# Reading a nanobody's grip on ribosomal protein bL21, one mutation at a time

The surface in play here is built mostly from strands, with loops at its edges. It mixes greasy patches, a pair of tyrosines, several lysines and arginines, a few acidic residues, and stretches of exposed backbone that can still form hydrogen bonds. It belongs to the large ribosomal subunit protein bL21 from Ferrimicrobium, and the binder covering it is a nanobody. Every structure and every binding outcome below is computed, not measured, and any of them could be mistaken.

Target, bL21: MYAVVDVGSKQAKVFEGRTVLVERIHALAGDEVSLRPVLFVDDDRVLARSDELARVTVRGEIVDEVKGTKVIGFRYKSKANERKHFGHRQKYTRVKITSIVAE

Starting nanobody: QVQLVESGGGSVQAGGSLRLSCAASGSTSGIFLRGWFRQAPGKEREGVAALDVGNGKRYYADSVKGRFTVSLDNAKNTVYLQMNSLKPEDTALYYCAALSVSPSFEDPLFVDIYWGQGTQVTVSA

This is the structural model for those sequences.
């Protein structure tokens, strides 16, 4: 049993009891969050239609913030935009998946 | 990147059969699910059939169980949908899809979803 969920601009495959990285959520460690499912798969079914997915709940708990791999940007020198975009690291929130329930 | 190419669509009378094919090329090693979806005019896209690449388990929408069969030829990297006992309600644009775990420096469980361009199936009464 697993789900595929939105994690910002991307999707991720998630399982109960495992962690996932999502685009930064402004919340405290221990806070509960819900993740939007786009697919649900168990032994008997694959759910993908929006009315089916409305009965799927993916819940998680905020663990901590994680910085991604450093991204090195290159730009032509221009007078308008020479500032800091080199060496940026994308921030993610680590979420422990506490339940995946399909009614 | 994964490219998907469907073929086998067409027109058939009710009770007839068609076989759809979906060939995958490119970086296919991360694919964990191959599936068929369909969309009739004015309706939401719905899942029709799927195959788990790792364990071979097959899944079907209730509306097609017993009539449709999904299969995979690993040597040709091609998924098939055998459609028997076709009904006018099966008329739709059929898409194949592949779900792949993409390599990522941030999270190796990110999923890429690849779609074919679709093949039309028309079932006349």

Residues are numbered straight along each chain, not by an antibody scheme.

In the starting model, the nanobody's framework holds one edge of the site: F37 rests against the target's A48, E44 hydrogen-bonds to S50, and E46 forms a salt bridge with R49. From CDR2, K57 reaches D43, while Y59 lies over V41, D44, R45 and V46 and hydrogen-bonds to the backbone of D42. In CDR1, F32 sits against Y2 and K13. The long CDR3 covers much of the rest, with E106 at Y92, D107 at L21, F110 over V7 and K10, and V111 over V4, Q11, A12 and K13.

Each variant is built on the incumbent, the best design at that point. A variant that beats it takes its place.

## 1. F32→S with F105→L

The predicted binding outcome for F32→S plus F105→L, against the incumbent, is a loss. In the incumbent, F32 in CDR1 lies against the target's Y2 and K13, while F105 in CDR3 only grazes T69. The variant's modelled placement is too uncertain to read new contacts from. Serine is small and polar, so it probably cannot replace the broad nonpolar contact of phenylalanine, but the two mutations were made together and the blame can't be divided. The incumbent stays.

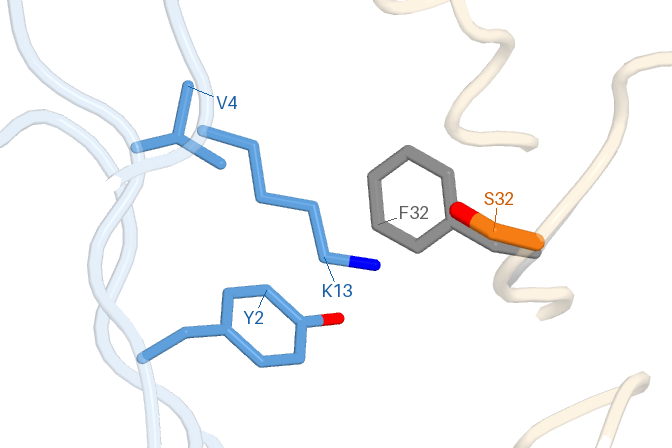
F32→S near target residues Y2, V4 and K13, with the old side chain in gray, the new one in orange and the target's residues in blue. These views use one predicted model apiece and draw its polar contacts as dashes; a bond that most other predictions lack is treated as absent in the text.

## 2. L109→D

This is the L109→D variant, and its predicted binding to the target is weaker than the incumbent's. L109 sits in CDR3, where its backbone pairs with the backbone of the target's K13. An aspartate there might look attractive, a negative charge beside a positive one. Yet the model does not settle on a reliable arrangement, so whether the two charges ever meet is unknown, and the contacts leave the loss unexplained. Leucine remains at 109.

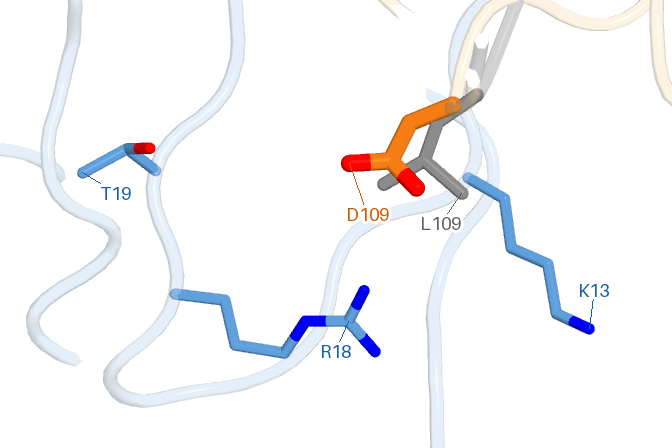
L109→D near target residues K13, R18 and T19.

## 3. F32→T with L109→E

With F32→T and L109→E, the binder may well bind the target much less avidly, by prediction. Two positions already met change together: F32, which covers Y2 and K13, and L109, which offers K13 a backbone hydrogen bond. No trustworthy set of new contacts emerges. Threonine is much smaller than phenylalanine and has no aromatic ring, which may cost contact with Y2, but glutamate's share of this large loss can't be separated out. The incumbent is unchanged.

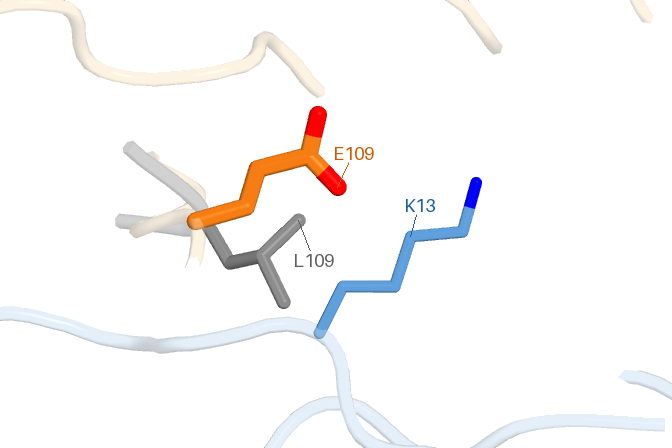
L109→E near target residue K13.

## 4. F32→I with L33→F

What F32→I and L33→F do to predicted binding is weaken it, and by a large margin. These CDR1 neighbors start out unequal: F32 makes firm contact with the target's Y2 and K13, while L33 merely skims Y2 and L39. Isoleucine keeps position 32 greasy but not aromatic, so greasiness alone may not be enough there. The larger ring at 33 could equally be at fault, and the variant's uncertain placement doesn't help to choose. Neither mutation is kept.

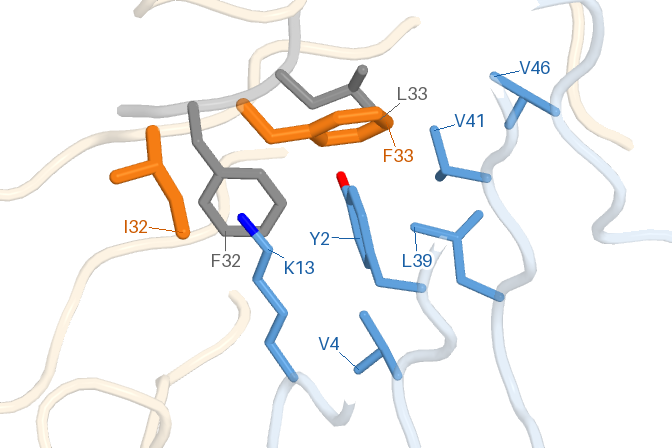
F32→I and L33→F near target residues Y2, V4, K13, L39, V41 and V46.

## 5. F105→V with F110→N

The predicted binding outcome for F105→V and F110→N, with the incumbent as the point of comparison, is a loss. Both residues are in CDR3. F105 has only a glancing contact with T69, whereas F110 spreads over the target's V7 and K10. Asparagine is smaller and polar, so it likely gives up nonpolar contact with V7. That is an inference from the old contacts, since the new ones can't be read with confidence, and valine at 105 may also contribute. The incumbent holds.

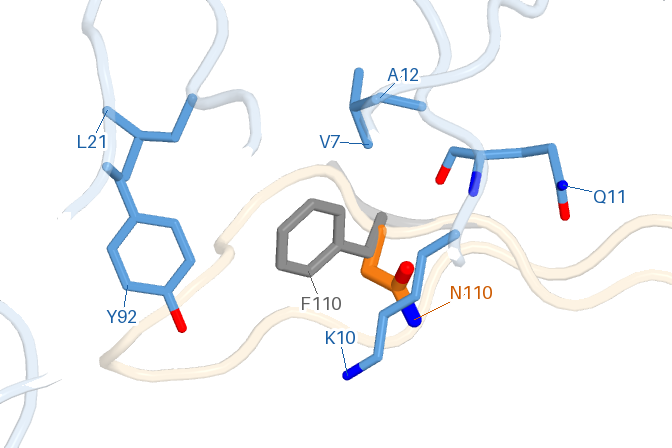
F110→N near target residues V7, K10, Q11, A12, L21 and Y92.

## 6. F32→D

The F32→D variant is assessed next, and its binding to the target is predicted to be weaker than the incumbent's. This time position 32 changes alone, so the loss belongs to it. Phenylalanine touches both Y2 and K13; aspartate could in principle appeal to the lysine's positive charge. The model gives no dependable view of whether it does. A plausible reading is that a small charged group can't make up for the lost aromatic surface. F32 stays.

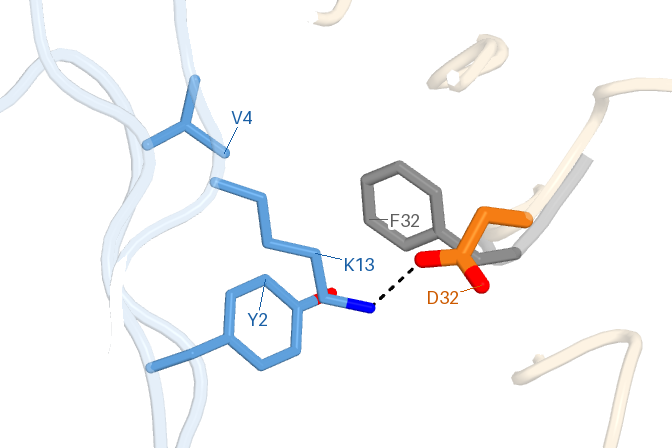
F32→D near target residues Y2, V4 and K13.

## 7. V111→L

With V111→L, the binder may well bind the target far less avidly, according to the prediction. V111 is a busy CDR3 residue: its side chain covers V4, Q11, A12 and K13, and its backbone hydrogen-bonds with the backbone of Q11. Leucine is just as nonpolar but slightly larger, so the likely problem is size rather than greasiness. The variant's own contacts are too poorly defined to confirm this. Valine is retained.

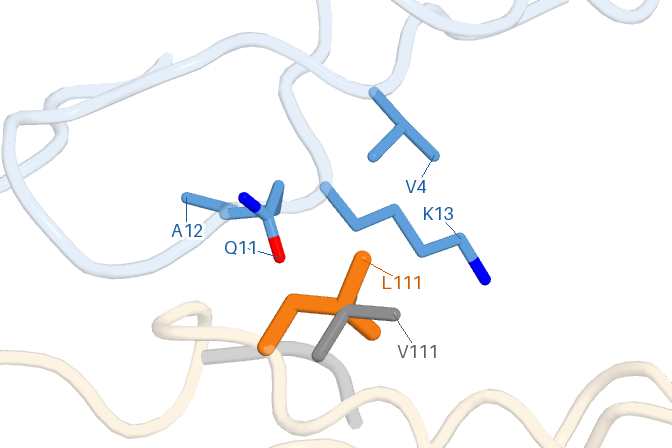
V111→L near target residues V4, Q11, A12 and K13.

## 8. F105→Y

What F105→Y does to predicted binding is leave it about as it was. F105, in CDR3, has only a marginal contact with the target's T69, and the tyrosine that replaces it finds no lasting partner on the target. The added hydroxyl therefore seems to have nothing to work with. With little contact at stake before or after, a flat result is unsurprising. A tie does not displace the incumbent, so phenylalanine stays at 105.

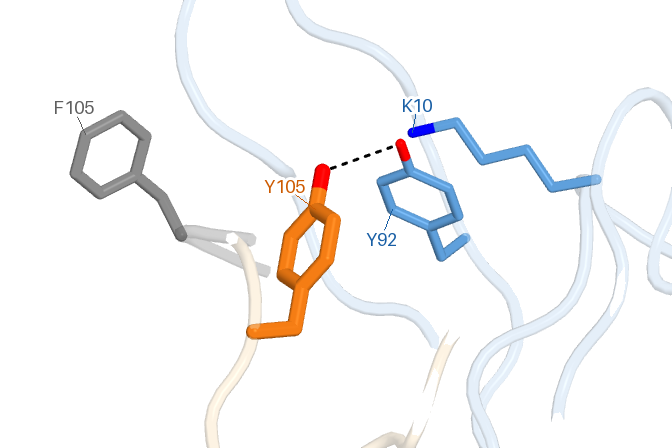
F105→Y near target residues K10 and Y92, with the old binder laid onto the new pose.

## 9. F105→T

The predicted binding outcome for F105→T, set against the incumbent, is a wash. This is a bigger chemical change than the last one, swapping a large aromatic for a small polar side chain. Even so, the slight touch on T69 disappears without a visible penalty, and threonine makes no stable contact of its own. The simplest inference is that the side chain at 105 contributes little to binding. The incumbent again keeps its phenylalanine.

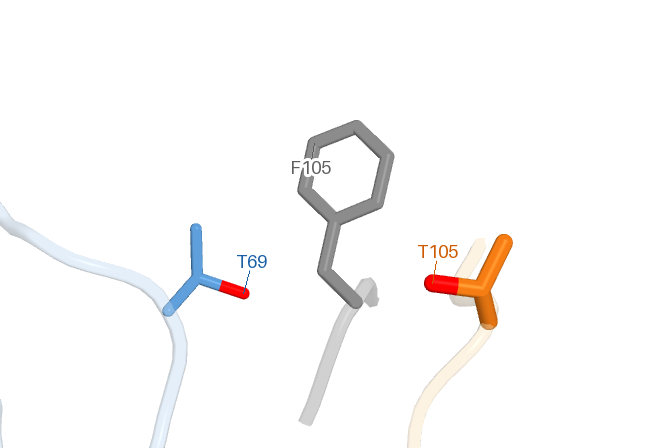
F105→T near target residue T69.

## 10. L99→F with F110→Y

This variant carries L99→F and F110→Y, and its predicted binding to the target is stronger than the incumbent's. Before, L99 in CDR3 just brushed V4 and L39; F99 now sits firmly against L39. At 110, tyrosine keeps the contact with V7 and K10 and adds a hydrogen bond to the backbone of L21. A larger nonpolar ring and a new hydroxyl both look useful, though this pairing can't say which matters more. Both mutations are carried forward in a new incumbent.

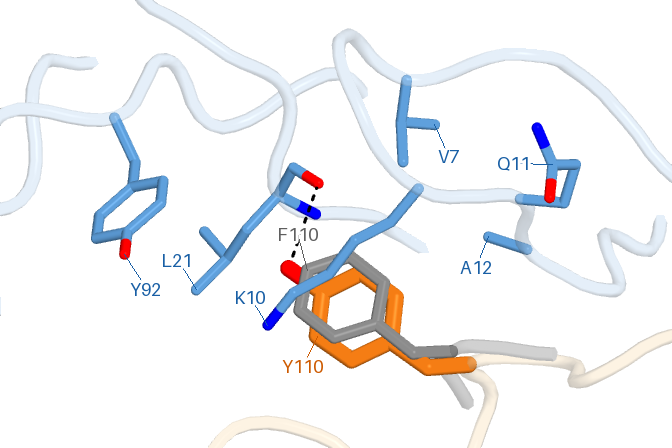
F110→Y near target residues V7, K10, Q11, A12, L21 and Y92.

## 11. V111→E

With V111→E, the binder may well bind the target much less avidly, again by prediction. In the incumbent, V111 lies against V4, A12 and K13 and shares a backbone hydrogen bond with Q11. Glutamate is longer and negatively charged. K13 could welcome that charge, but V4 and A12 are nonpolar and offer it nothing, which may explain the large loss. The modelled contacts are too unsure to show where the new side chain goes. V111 is kept.

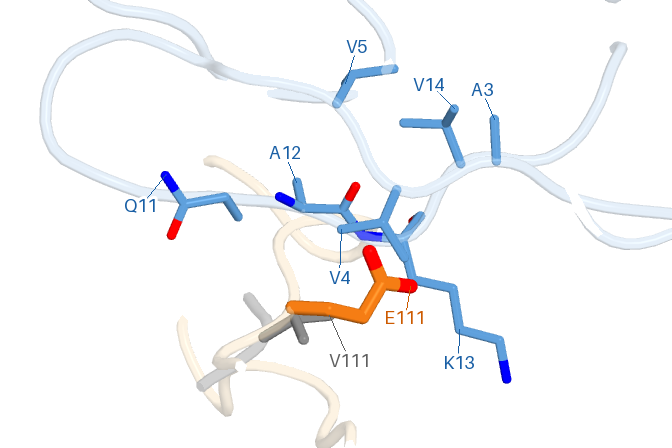
V111→E near target residues A3, V4, V5, Q11, A12, K13 and V14, with the variant laid onto the earlier design's pose.

## 12. F99→M with D107→Y

What F99→M and D107→Y do to predicted binding is weaken it. M99 still rests on the target's L39, as F99 did. Y107 only grazes L21, about as lightly as D107 touched V20 and L21 in this comparison. Elsewhere, P108 gains contact with L21, but Y59 lets go of D44 and Y110 loses its hydrogen bond to the backbone of L21. That lost bond may account for part of the drop, though neither mutation can be singled out. The incumbent remains.

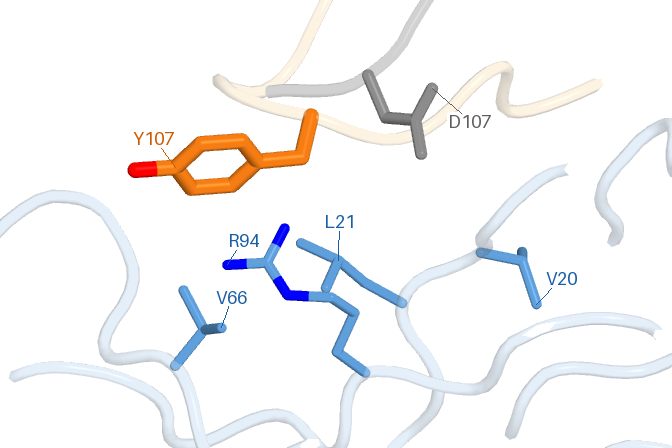
D107→Y near target residues V20, L21, V66 and R94.

## 13. L109→G

The predicted binding outcome for L109→G, relative to the incumbent, is a gain. The backbone hydrogen bond between position 109 and the target's K13 is there before and after, as it doesn't depend on the side chain. What disappears is leucine's nonpolar bulk, which had no clear partner on the target. Shedding it may be what helps, but the listed contacts don't show a cause. G109 joins F99 and Y110 in the new incumbent.

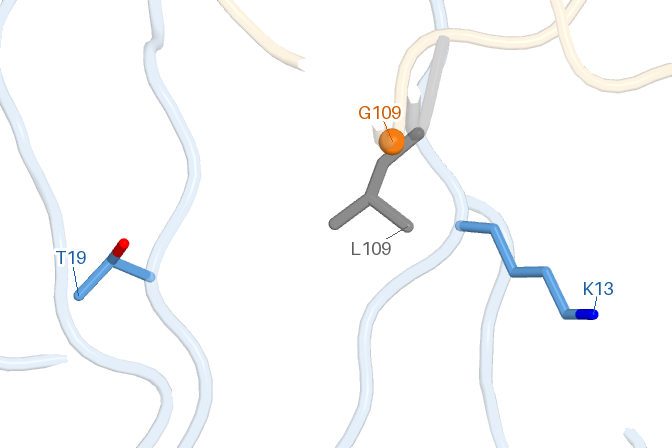
L109→G near target residues K13 and T19.

## 14. F99→L with D107→E

The variant under test pairs F99→L with D107→E, and its binding to the target is predicted to be far weaker than the incumbent's. L99 slips back to a light touch on V4 and L39. E107 merely grazes T19, where D107 had covered V20 and L21 and hydrogen-bonded to the backbone of L21. E106 also leaves Y92, Y110 loses its own bond to L21, and V111 gains V4. Glutamate keeps the charge but is longer, which may upset the fit. The two effects stay entangled, and the incumbent stands.

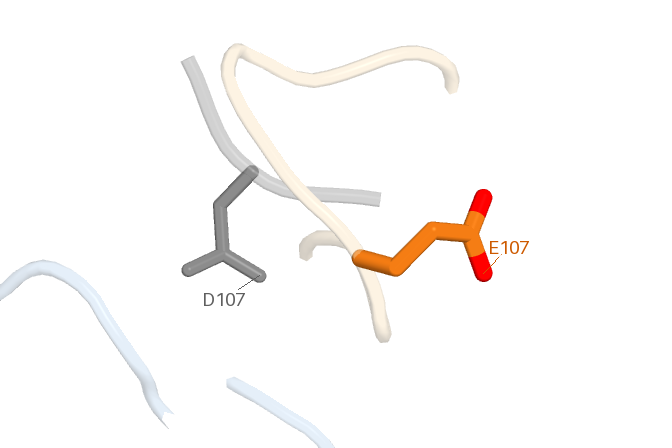
D107→E with the old binder laid onto the new pose; no target residue is close enough to be drawn.

## 15. Y110→F

With Y110→F, the binder may well bind the target far less avidly, the prediction says. The mutation removes one hydroxyl, and with it the hydrogen bond to the backbone of L21. F110 still has company, lying against K10, L21 and Y92, but it leaves V7. Nearby, D107 loses its hydrogen bond to L21 and its contact with V20, and E106 leaves Y92, while P108 and I113 pick up L21 and Q11. The missing hydroxyl is the likely trigger. Tyrosine stays.

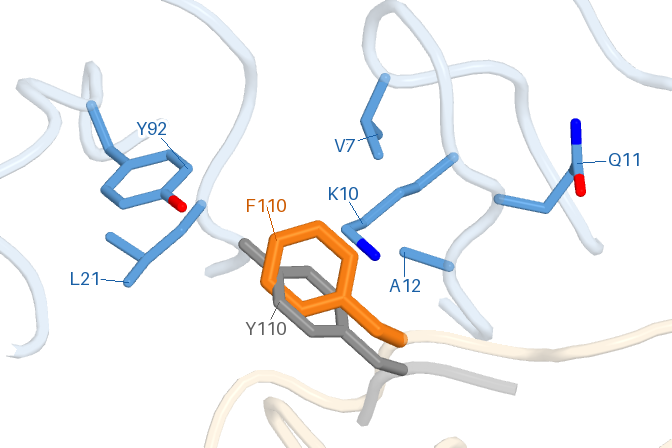
Y110→F near target residues V7, K10, Q11, A12, L21 and Y92.

## 16. V101→L

What V101→L does to predicted binding is strengthen it. V101, in CDR3, has no lasting contact with the target, while the larger L101 reaches K13 and lies against it. A lysine's side chain is largely hydrocarbon before its charged end, so a greasy neighbor can suit it. Y59 also gains a hydrogen bond to the backbone of D42, E106 gains one to T69, and V111 gains contact with V4. L101 is carried forward in a new incumbent.

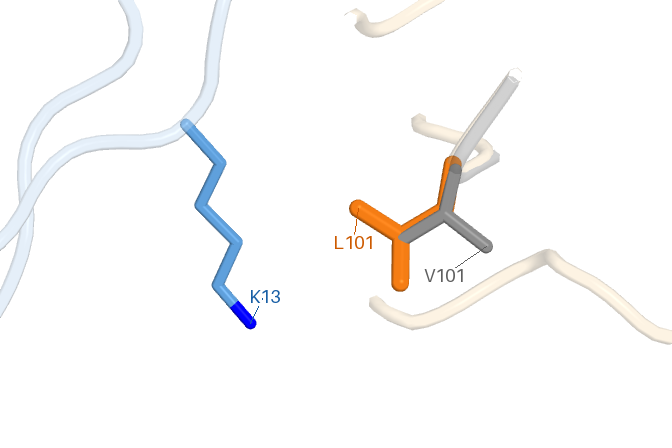
V101→L near target residue K13.

## 17. E106→G

The predicted binding outcome for E106→G, measured against the incumbent, is a loss. E106 hydrogen-bonds to T69, through both that residue's side chain and its backbone, and lies against Y92. Glycine has no side chain to do any of this, which is the likely reason for the drop. The disturbance spreads too: Y59 loses its bond to D42, and D107 loses V20 and its bond to L21, while Y110 gains contact with A12. Glutamate is kept.

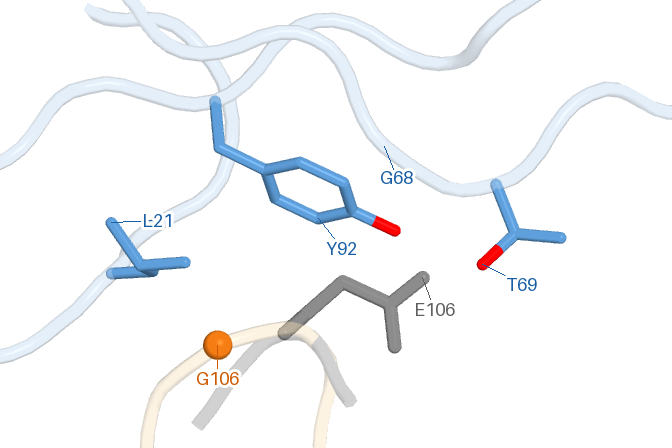
E106→G near target residues L21, G68, T69 and Y92.

## 18. D52→E with G109→D

This variant combines D52→E and G109→D, and its predicted binding to the target is weaker than the incumbent's. On paper it gains: E52 in CDR2 hydrogen-bonds to Y2, where D52 had no steady partner, and K57 forms a salt bridge with D43. D109 even keeps the backbone bond to K13. The only listed loss is D107's contact with V20, so the contacts don't explain the result. Neither mutation is adopted.

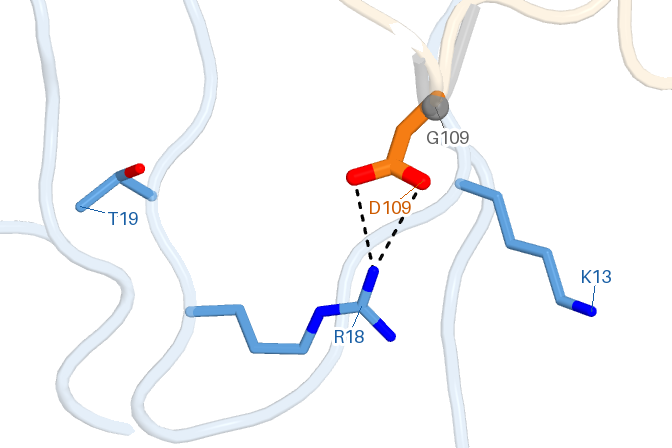
G109→D near target residues K13, R18 and T19.

## 19. D107→G

With D107→G, the binder may well bind the target less avidly, by prediction. D107 lies against V20 and hydrogen-bonds to the backbone of L21; G107 just brushes L21. Losing the side chain that makes that bond is the probable reason. Other contacts fade as well, with Y59 giving up D44 and its bond to D42, and E106 giving up Y92. Here position 107 changes alone, so the loss can be traced to it. Aspartate stays.

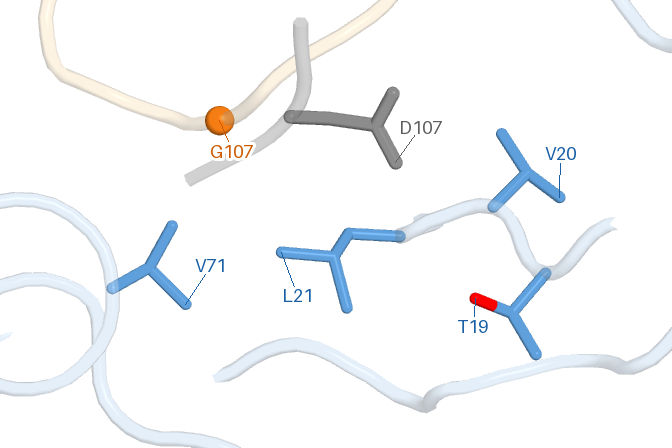
D107→G near target residues T19, V20, L21 and V71.

## The best design

The incumbent after the last variant is the starting nanobody with L99→F, V101→L, L109→G and F110→Y. It is predicted to bind far better than the start, through an interface modelled with confidence.

Best nanobody: QVQLVESGGGSVQAGGSLRLSCAASGSTSGIFLRGWFRQAPGKEREGVAALDVGNGKRYYADSVKGRFTVSLDNAKNTVYLQMNSLKPEDTALYYCAAFSLSPSFEDPGYVDIYWGQGTQVTVSA

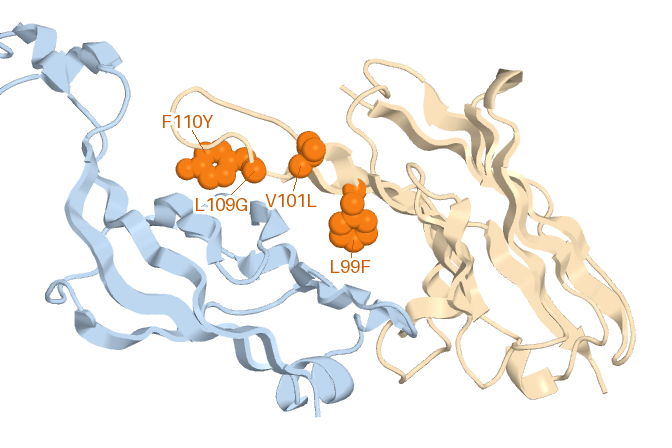
The whole final complex, with the target in pale blue, the binder in pale orange and the side chains that differ from the start as orange spheres.

## What this target wants from a binder

The predictions favor an aromatic residue at 32, facing the target's Y2 and K13. Aspartate alone lost there, and serine, threonine and isoleucine lost in company. At 110 they favor tyrosine: its ring covers V7 and K10, its hydroxyl reaches the backbone of L21, and removing only that hydroxyl proved costly.

Position 111 calls for a compact nonpolar side chain. Valine fits; leucine and glutamate both brought large predicted losses. Position 101 favors leucine against K13. Position 99 seems to prefer phenylalanine against L39, with less certainty, because every change there came with another.

Two acidic residues in CDR3 appear to earn their place. E106 serves T69 and Y92, and D107 serves the backbone of L21; cutting either to glycine weakened predicted binding. Glutamate at 107 also did badly, though alongside a change at 99, so matching the charge may not be enough.

At 109 the backbone does the visible work, and glycine is favored. Acidic side chains are best avoided there, even with K13 close by: aspartate lost alone, and again, from glycine, in a pair. Position 105 matters little, at least for tyrosine and threonine.

The framework and CDR2 contacts, E44 with S50, E46 with R49, K57 with D43 and Y59 around D42 to V46, persist in the final model but were never mutated, so their value is assumed, not tested. The broader lesson is to match each side chain to its own small patch of target, and to be wary of counting on a new charge or an extra contact alone.